Redesigning a nanobody against N-(5'-phosphoribosyl)anthranilate isomerase

The target was N-(5'-phosphoribosyl)anthranilate isomerase from Emticicia: MALQTLVKVSNITNLSDARYCAGMGVEMIGFVMDKFSNDYTPPEKLKEIQSWVAGVQIVGETETTDYDEVIALLQNYEIDLLQIADPGLLPRIADAGKPIILKIQAESAYLEDYLKLYGSFVEYFLIEGEELSDFFLFRLKEYAQEYPVILGFGIDAHKIHELLTDTSIKGIALKGTHEIRPGYKDYDELSEILELLEID

The starting nanobody, numbered sequentially along its chain, was: QVQLVESGGGLVQVGGSLRLSCVVSGSADNIIFVGWYRQAPGKRREMVADILSSGGTLYAGSVKGRFTISRDNAKKTSYLQMNNVKPEDTGVYYCRLLTIYDYWGQGTQVTVSS

The predicted pose of the binder on its target:
Amino acid sequence: MALQTLVKVSNITNLSDARYCAGMGVEMIGFVMDKFSNDYTPPEKLKEIQSWVAGVQIVGETETTDYDEVIALLQNYEIDLLQIADPGLLPRIADAGKPIILKIQAESAYLEDYLKLYGSFVEYFLIEGEELSDFFLFRLKEYAQEYPVILGFGIDAHKIHELLTDTSIKGIALKGTHEIRPGYKDYDELSEILELLEID
Amino acid sequence: QVQLVESGGGLVQVGGSLRLSCVVSGSADNIIFVGWYRQAPGKRREMVADILSSGGTLYAGSVKGRFTISRDNAKKTSYLQMNNVKPEDTGVYYCRLLTIYDYWGQGTQVTVSS
């Protein structure tokens, strides 16, 4: 299965969702490594899930600002990419041997400074936010021409092809689904987007 | 080479005021912001206030209207004026200087007592 653009699915918590994403051609799936998160995946659980999926890159996700914690996570988890939210970590972890995703809030006063100063440290910038305004979309077109941007909010099934045509973003990021009942997931929003992106 | 030293922490009564200082030694280029962060026991470190290189200021919602960040470039010092303090303001306050590199001070304890 191939998709028209790179897709990352964040906050994966279980094998079923991981296999679904891999089967749909998703490039990257993210697992939260922070113990206090509701979406936390322990290292042993991630290793088990990895043994049952192929053709997808594993992203370890963390909100920590603590360098020593990042180093410990990299020692305990087998991941392909590291996603962080604090750019202050980048100079110290650049030599850790993992491609880095820097997650940034669209509303941040520092957004342009982060893009400009940290672009050489990251594989992608993942931009999250609350609402994808027309004003931000205009600015996004400029950012995506110079920086490897993944858009992580405001993805509208009815406008996804226009978005991909009008911007040079590297891809999009979506969230994993919640379990509705044991063994069953609500895939409606996720599957609608992925089906629209399929290459026949 | 760059070091940040906080001072001015201590015990303050609810409703009182306290002023924190952060002296920067060494040279830093391409400053994005100078800021103050705090960490309460058992919680993650959170932003309190930033002052951008352009002079603009940003505040956490919980302190807006009560705290004021400022700087004196000649003294290489930033200040956090804390007014009308509340029990939830208790914590270790760190100054931060962000360039391409991330510099943090050692922290200064602020304890708000009733």

All structures and binding effects here were computational predictions, not measurements.

Round 1 combined Phe33Ile and Leu98Ile. The binder's Phe33, in CDR1, had rested on target Tyr110, while Leu98, in CDR3, had grazed target Gly88, Tyr114 and Tyr118. The variant was predicted to bind far worse than the starting design. No reliable pose emerged, so neither replacement could be singled out.

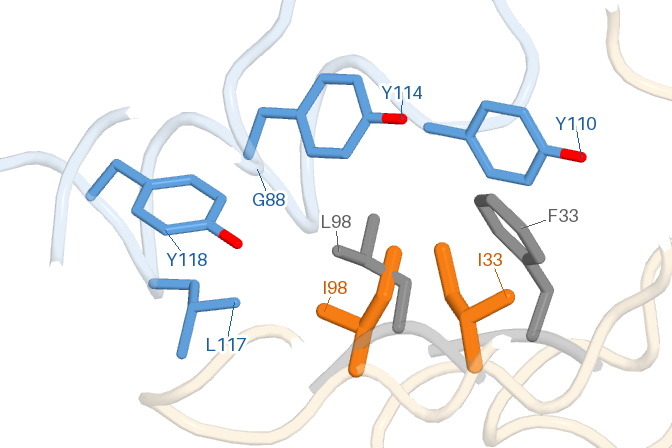
Leu98Ile and Phe33Ile with target Gly88, Tyr110, Tyr114 and Tyr118, showing old side chains in gray, new ones in orange and target residues in blue. In every panel, a dashed line is a polar contact in that particular model; the text follows the consensus of the predictions, so the two can differ.

Round 2 tried Phe33Leu, Asp50Arg and Asp102Ala. Phe33 and CDR2's Asp50 had touched target Tyr110, Asp50 with a hydrogen bond, while CDR3's Asp102 lay against target Gly88, near target Asp86. In silico, this looked like a major downgrade. The complex was uncertain, perhaps because a long, positive arginine suited Asp50's site poorly.

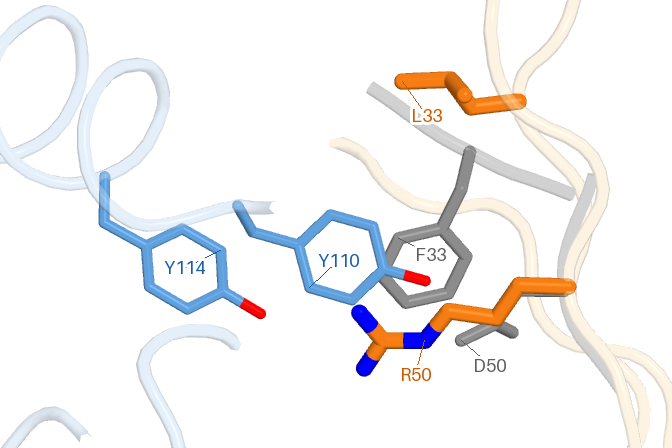
Asp50Arg and Phe33Leu, overlaid on the earlier pose, with target Tyr110 and Tyr114.

Round 3 brought Phe33Trp, Leu58Ser and Leu98Val. Phe33 and CDR2's Leu58 had both contacted target Tyr110, Leu58 also met target Ala109, and Leu98 made only glancing contacts. Predicted affinity fell steeply. With no dependable pose, the three changes in size could not be disentangled.

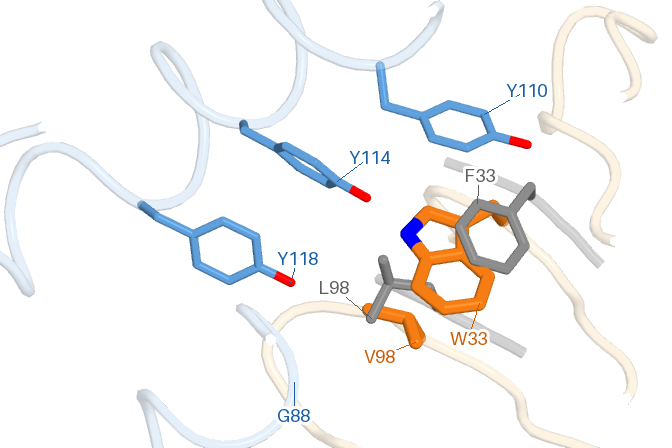
Phe33Trp and Leu98Val with target Gly88, Tyr110, Tyr114 and Tyr118.

Round 4 paired Phe33Leu with Leu58Asp, replacing two hydrophobic neighbors of target Tyr110. Computed affinity dropped far below that of the running best, still the starting design. The binder could not be placed confidently, leaving the cause open.

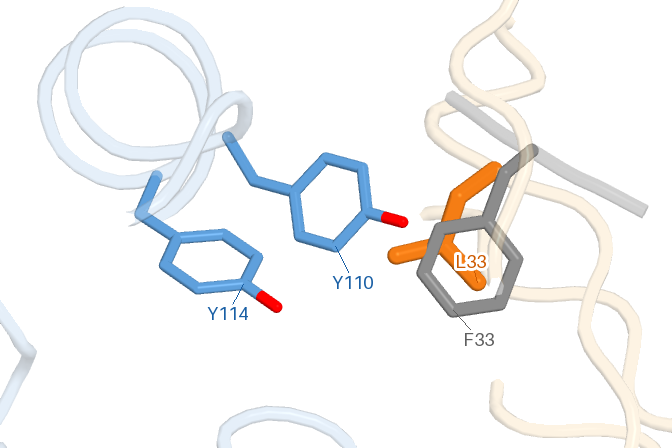
Phe33Leu with target Tyr110 and Tyr114.

Round 5 tested Asp102Gly alone, removing a side chain that touched target Gly88 and put negative charge near target Asp86. The binder was predicted to hold the target much less firmly. No convincing pose remained, so relieving the apparent repulsion was evidently not enough.

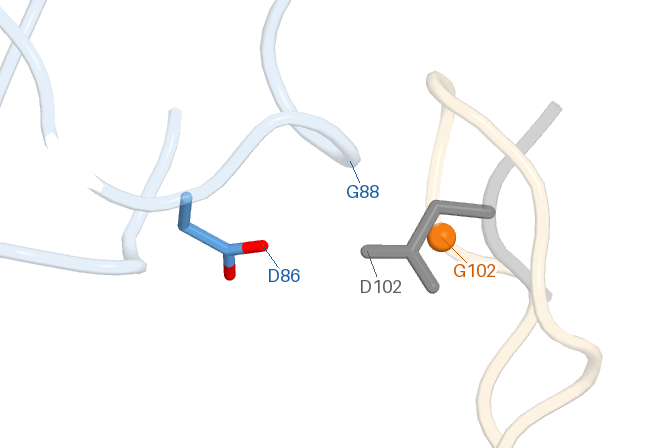
Asp102Gly, overlaid on the earlier pose, with target Asp86 and Gly88.

Round 6 combined Phe33Leu, Gly56Ala and Asp102Gly. Phe33 had met target Tyr110 and Asp102 target Gly88, while Gly56, in CDR2, had no steady contact. Predicted engagement was enhanced, and this became the running best. Leu33 still touched Tyr110, Ala56 stayed free, and Gly102 formed a backbone-to-backbone hydrogen bond with Gly88. Binder Arg44 and Ile100 gained hydrogen bonds to target Thr64 and Tyr118, respectively. Glycine plausibly let the backbones approach, but given round 5, the credit belonged to the combination.

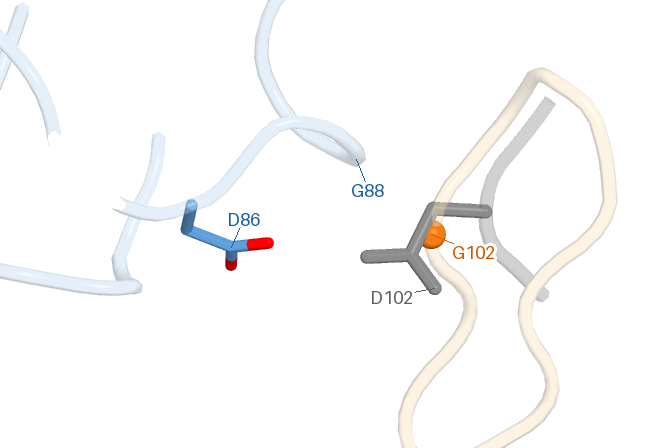
Asp102Gly with target Asp86 and Gly88.

Round 7 tried Ser53Gly and Ile100Leu. Ser53, in CDR2, had no steady contact, whereas CDR3's Ile100 touched target Phe121 and made a backbone hydrogen bond to target Tyr118. The variant was predicted to bind about equally, and the running best stood. Leu100 kept that bond and lay against target Pro91, Leu117, Tyr118 and Phe121, suggesting this hydrophobic patch accepted either isomer.

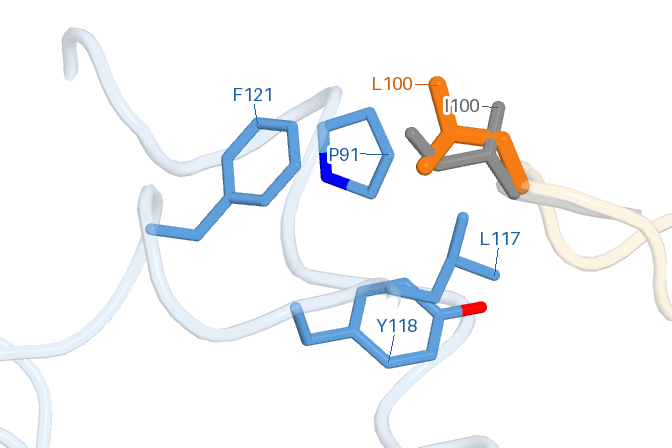
Ile100Leu with target Pro91, Leu117, Tyr118 and Phe121.

Round 8 introduced Leu33Tyr and Leu58Asp, where both leucines had rested on target Tyr110. The computed result was a severe downgrade. No trustworthy pose was found. Tyrosine may have been too bulky alongside the other changes, though it was not tested alone.

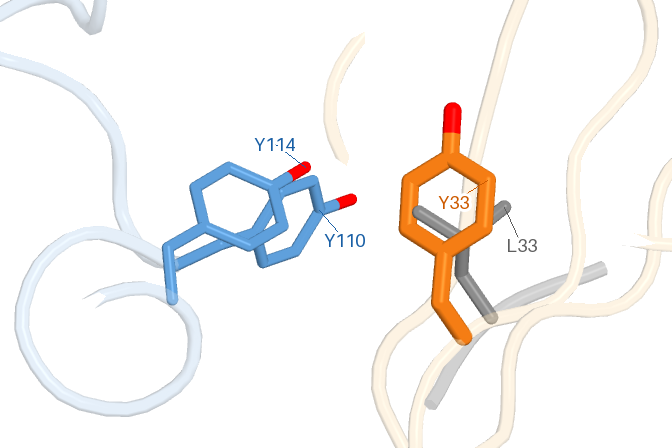
Leu33Tyr with target Tyr110 and Tyr114.

Round 9 paired Ile32Leu with Leu58Asp. CDR1's Ile32 had touched target Leu117, and Leu58 target Ala109 and Tyr110. Predicted affinity rose, and both replacements were carried forward. Leu32 now lay against target Asp113 and Tyr114, Asp58 only brushed Tyr110, and binder Arg45 gained a hydrogen bond to target Thr65. Leucine's different branching may have fitted the target helix better. Asp58, present in two earlier losses, was therefore acceptable in this setting.

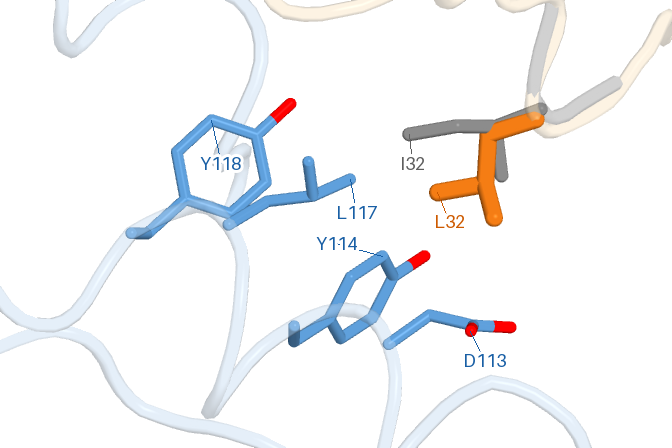
Ile32Leu with target Asp113, Tyr114, Leu117 and Tyr118.

Round 10 combined Asp50Gly, Leu52Asn and Ile100Tyr. Asp50 had grazed target Tyr110, CDR2's Leu52 had pressed against it, and Ile100 had met target Tyr118 and Phe121. Modelled affinity decreased greatly relative to the running best. The pose was unresolved, although crowding by the larger Tyr100 was one possibility.

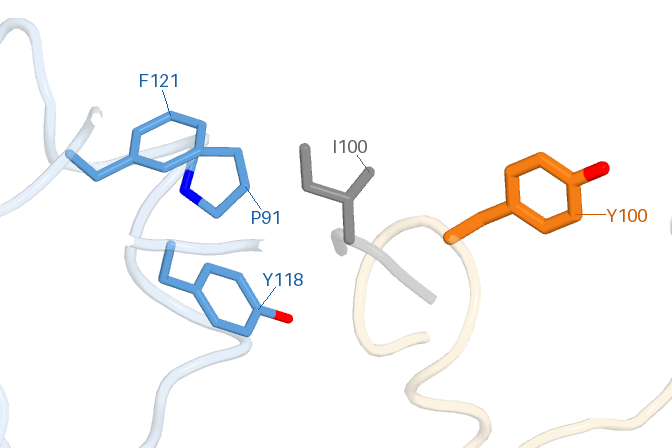
Ile100Tyr, overlaid on the earlier pose, with target Pro91, Tyr118 and Phe121.

Round 11 tried Leu32Phe and Arg96Tyr. Leu32 had contacted target Asp113 and Tyr114, and CDR3's Arg96 had formed a salt bridge with target Asp86. The predicted hold on the target was much weaker. Phe32 touched target Tyr110, Asp113 and Leu117, Tyr96 hydrogen-bonded to Asp86, and binder Arg44 left target Phe36. Trading a charge pair for a neutral partner plausibly contributed.

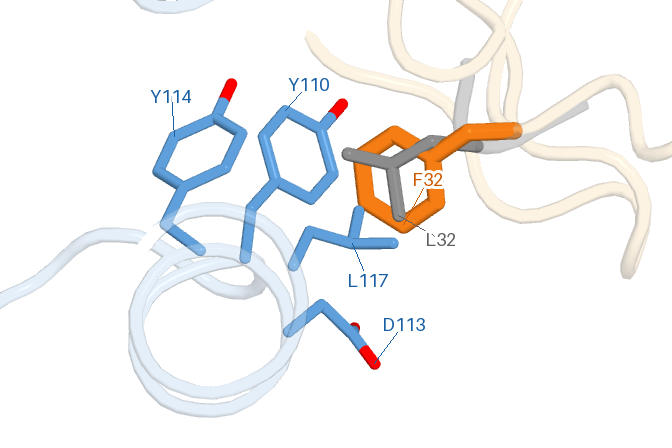
Leu32Phe with target Tyr110, Asp113, Tyr114 and Leu117.

Round 12 brought Leu32Pro, Leu33Ile and Ile100Thr, at positions that had touched target Tyr114, Tyr110 and Phe121, respectively. Engagement was expected to be badly impaired. No clear pose emerged. Proline might have distorted CDR1, and threonine offered less hydrophobic surface.

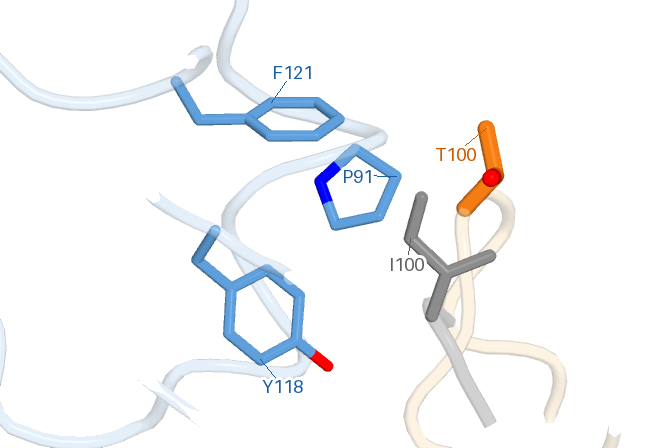
Ile100Thr with target Pro91, Tyr118 and Phe121.

Round 13 altered CDR3 with Leu98Val, Tyr101Met and Gly102His. Leu98 had skimmed the target, Tyr101 had rested on target Pro91, and Gly102 had bonded to target Gly88. The variant was predicted to bind far worse. Its placement was uncertain, but histidine may have obstructed the close backbone approach.

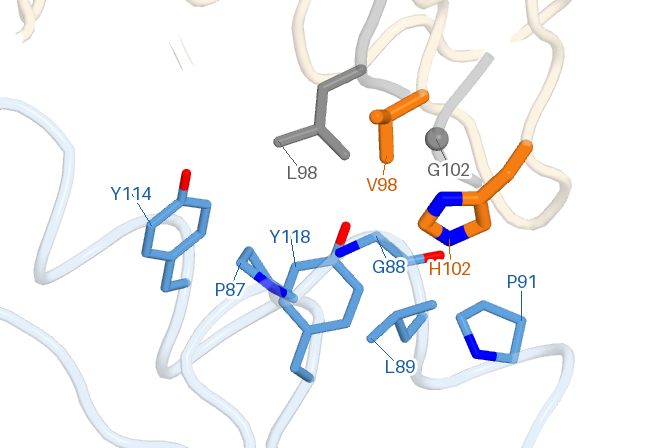
Gly102His and Leu98Val with target Pro87, Gly88, Pro91, Tyr114 and Tyr118.

Round 14 tested Arg96Tyr alone, replacing the salt-bridge partner of target Asp86. In silico, it was a large step down. No credible pose survived. This replacement could thus account for round 11 by itself, probably through the loss of arginine's positive charge.

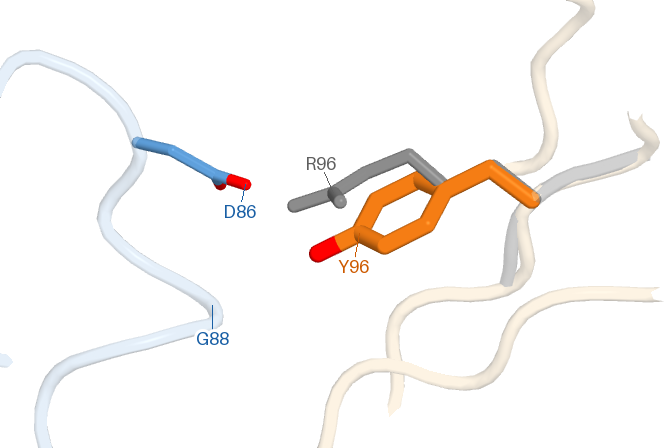
Arg96Tyr, overlaid on the earlier pose, with target Asp86 and Gly88.

Round 15 made the single replacement Leu52Gly, removing a side chain that lay against target Tyr110. Predicted affinity rose sharply, giving a new running best. Binder Gly52, Asp50, Ile51 and Ala56 all gained backbone hydrogen bonds to Tyr110. The leucine had apparently kept the tyrosine away from CDR2's backbone, so a favorable-looking contact may have blocked a better arrangement.

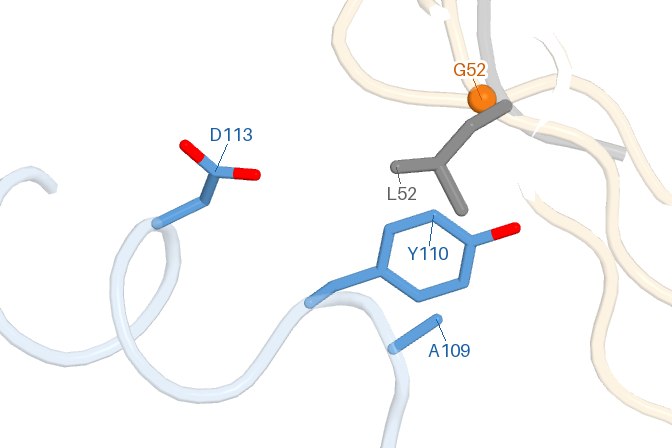
Leu52Gly with target Ala109, Tyr110 and Asp113.

Round 16 paired Ile51Trp with Leu98Ile. Ile51 had made a backbone hydrogen bond to target Tyr110, and Leu98 had brushed target Pro87, Gly88, Tyr114 and Tyr118. Computed affinity sank well below that of the running best. No reliable complex formed. Tryptophan might have deformed CDR2, but Leu98Ile had also featured in round 1's loss.

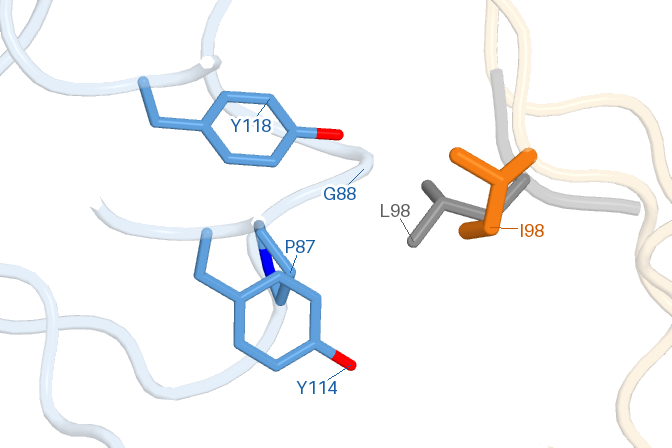
Leu98Ile, overlaid on the earlier pose, with target Pro87, Gly88, Tyr114 and Tyr118.

Round 17 tried Ala28Val in CDR1 and Ser53Gly in CDR2, where neither original residue had a steady contact. The binder was predicted to hold about as firmly, and neither replacement was kept. Gly53 grazed target Tyr110, while binder Asp50 and Ile51 lost their bonds to it. The contacts did not explain why this cost so little.

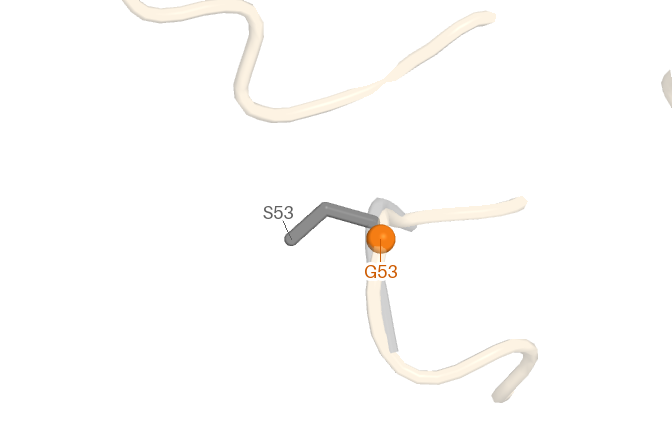
Ser53Gly, with no target residue near enough to be drawn.

Round 18 combined Leu98Phe and Ile100Leu. Leu98 had touched the target lightly, while Ile100 lay against target Pro91, Leu117, Tyr118 and Phe121. Predicted engagement was severely impaired. The pose was indeterminate, but since Leu100 had been tolerated in round 7, the bulkier Phe98 was the likelier cause.

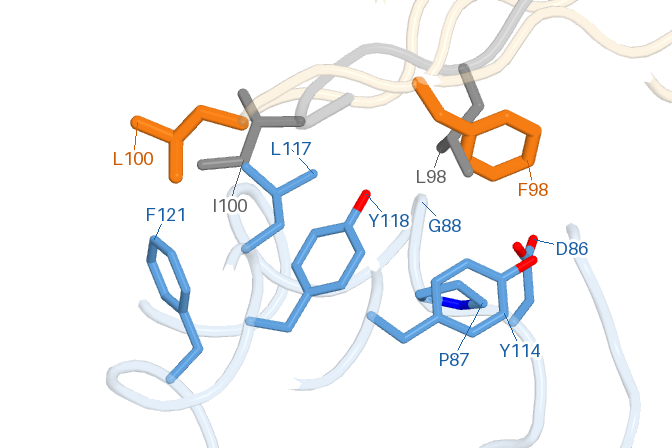
Ile100Leu and Leu98Phe with target Pro87, Gly88, Tyr114, Leu117, Tyr118 and Phe121.

The overall best design came from round 15 and carried Ile32Leu, Phe33Leu, Leu52Gly, Gly56Ala, Leu58Asp and Asp102Gly. It had a confidently modelled interface and was predicted to bind far better than the start.

Its sequence was: QVQLVESGGGLVQVGGSLRLSCVVSGSADNILLVGWYRQAPGKRREMVADIGSSGATDYAGSVKGRFTISRDNAKKTSYLQMNNVKPEDTGVYYCRLLTIYGYWGQGTQVTVSS

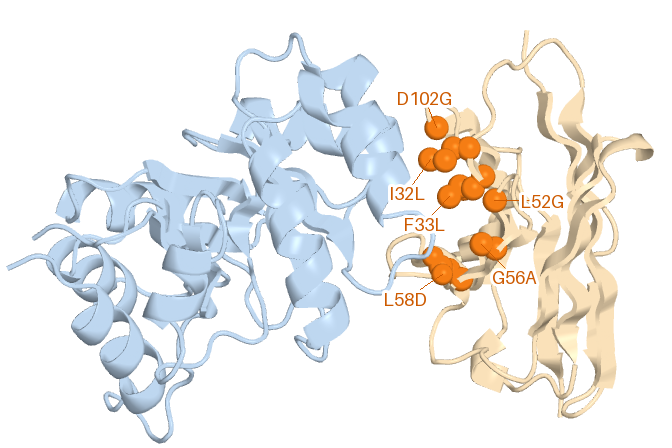
The final complex, with the target pale blue, the binder pale orange and side chains differing from the start as orange spheres.

Overall, the predictions favored room around target Tyr110: glycine at binder position 52, with the CDR2 backbone available for hydrogen bonding. Binder Leu33 and Asp50 also touched that tyrosine, Asp58 bonded to the backbone of target Ala109, and Leu32 met target Asp113 and Tyr114. In CDR3, they favored positive Arg96 opposite target Asp86, isoleucine or leucine at 100 against the hydrophobic patch around target Tyr118 and Phe121, and Tyr101 on target Pro91. Binder Thr99 added a backbone bond to Tyr118, and Gly102 one to target Gly88, though that glycine was favored only alongside Leu33 and Ala56. Framework residues Tyr37, Arg44, Arg45 and Trp104 completed the interface at target Glu63 and Thr65.

The clearest things to avoid were tyrosine in place of binder Arg96 and leucine's bulk at position 52. Every variant that replaced binder Leu98 or Asp50, or put a large aromatic residue at 32, 33, 51 or 100, also fared much worse in the predictions, but always with other replacements present, so those warnings remained tentative.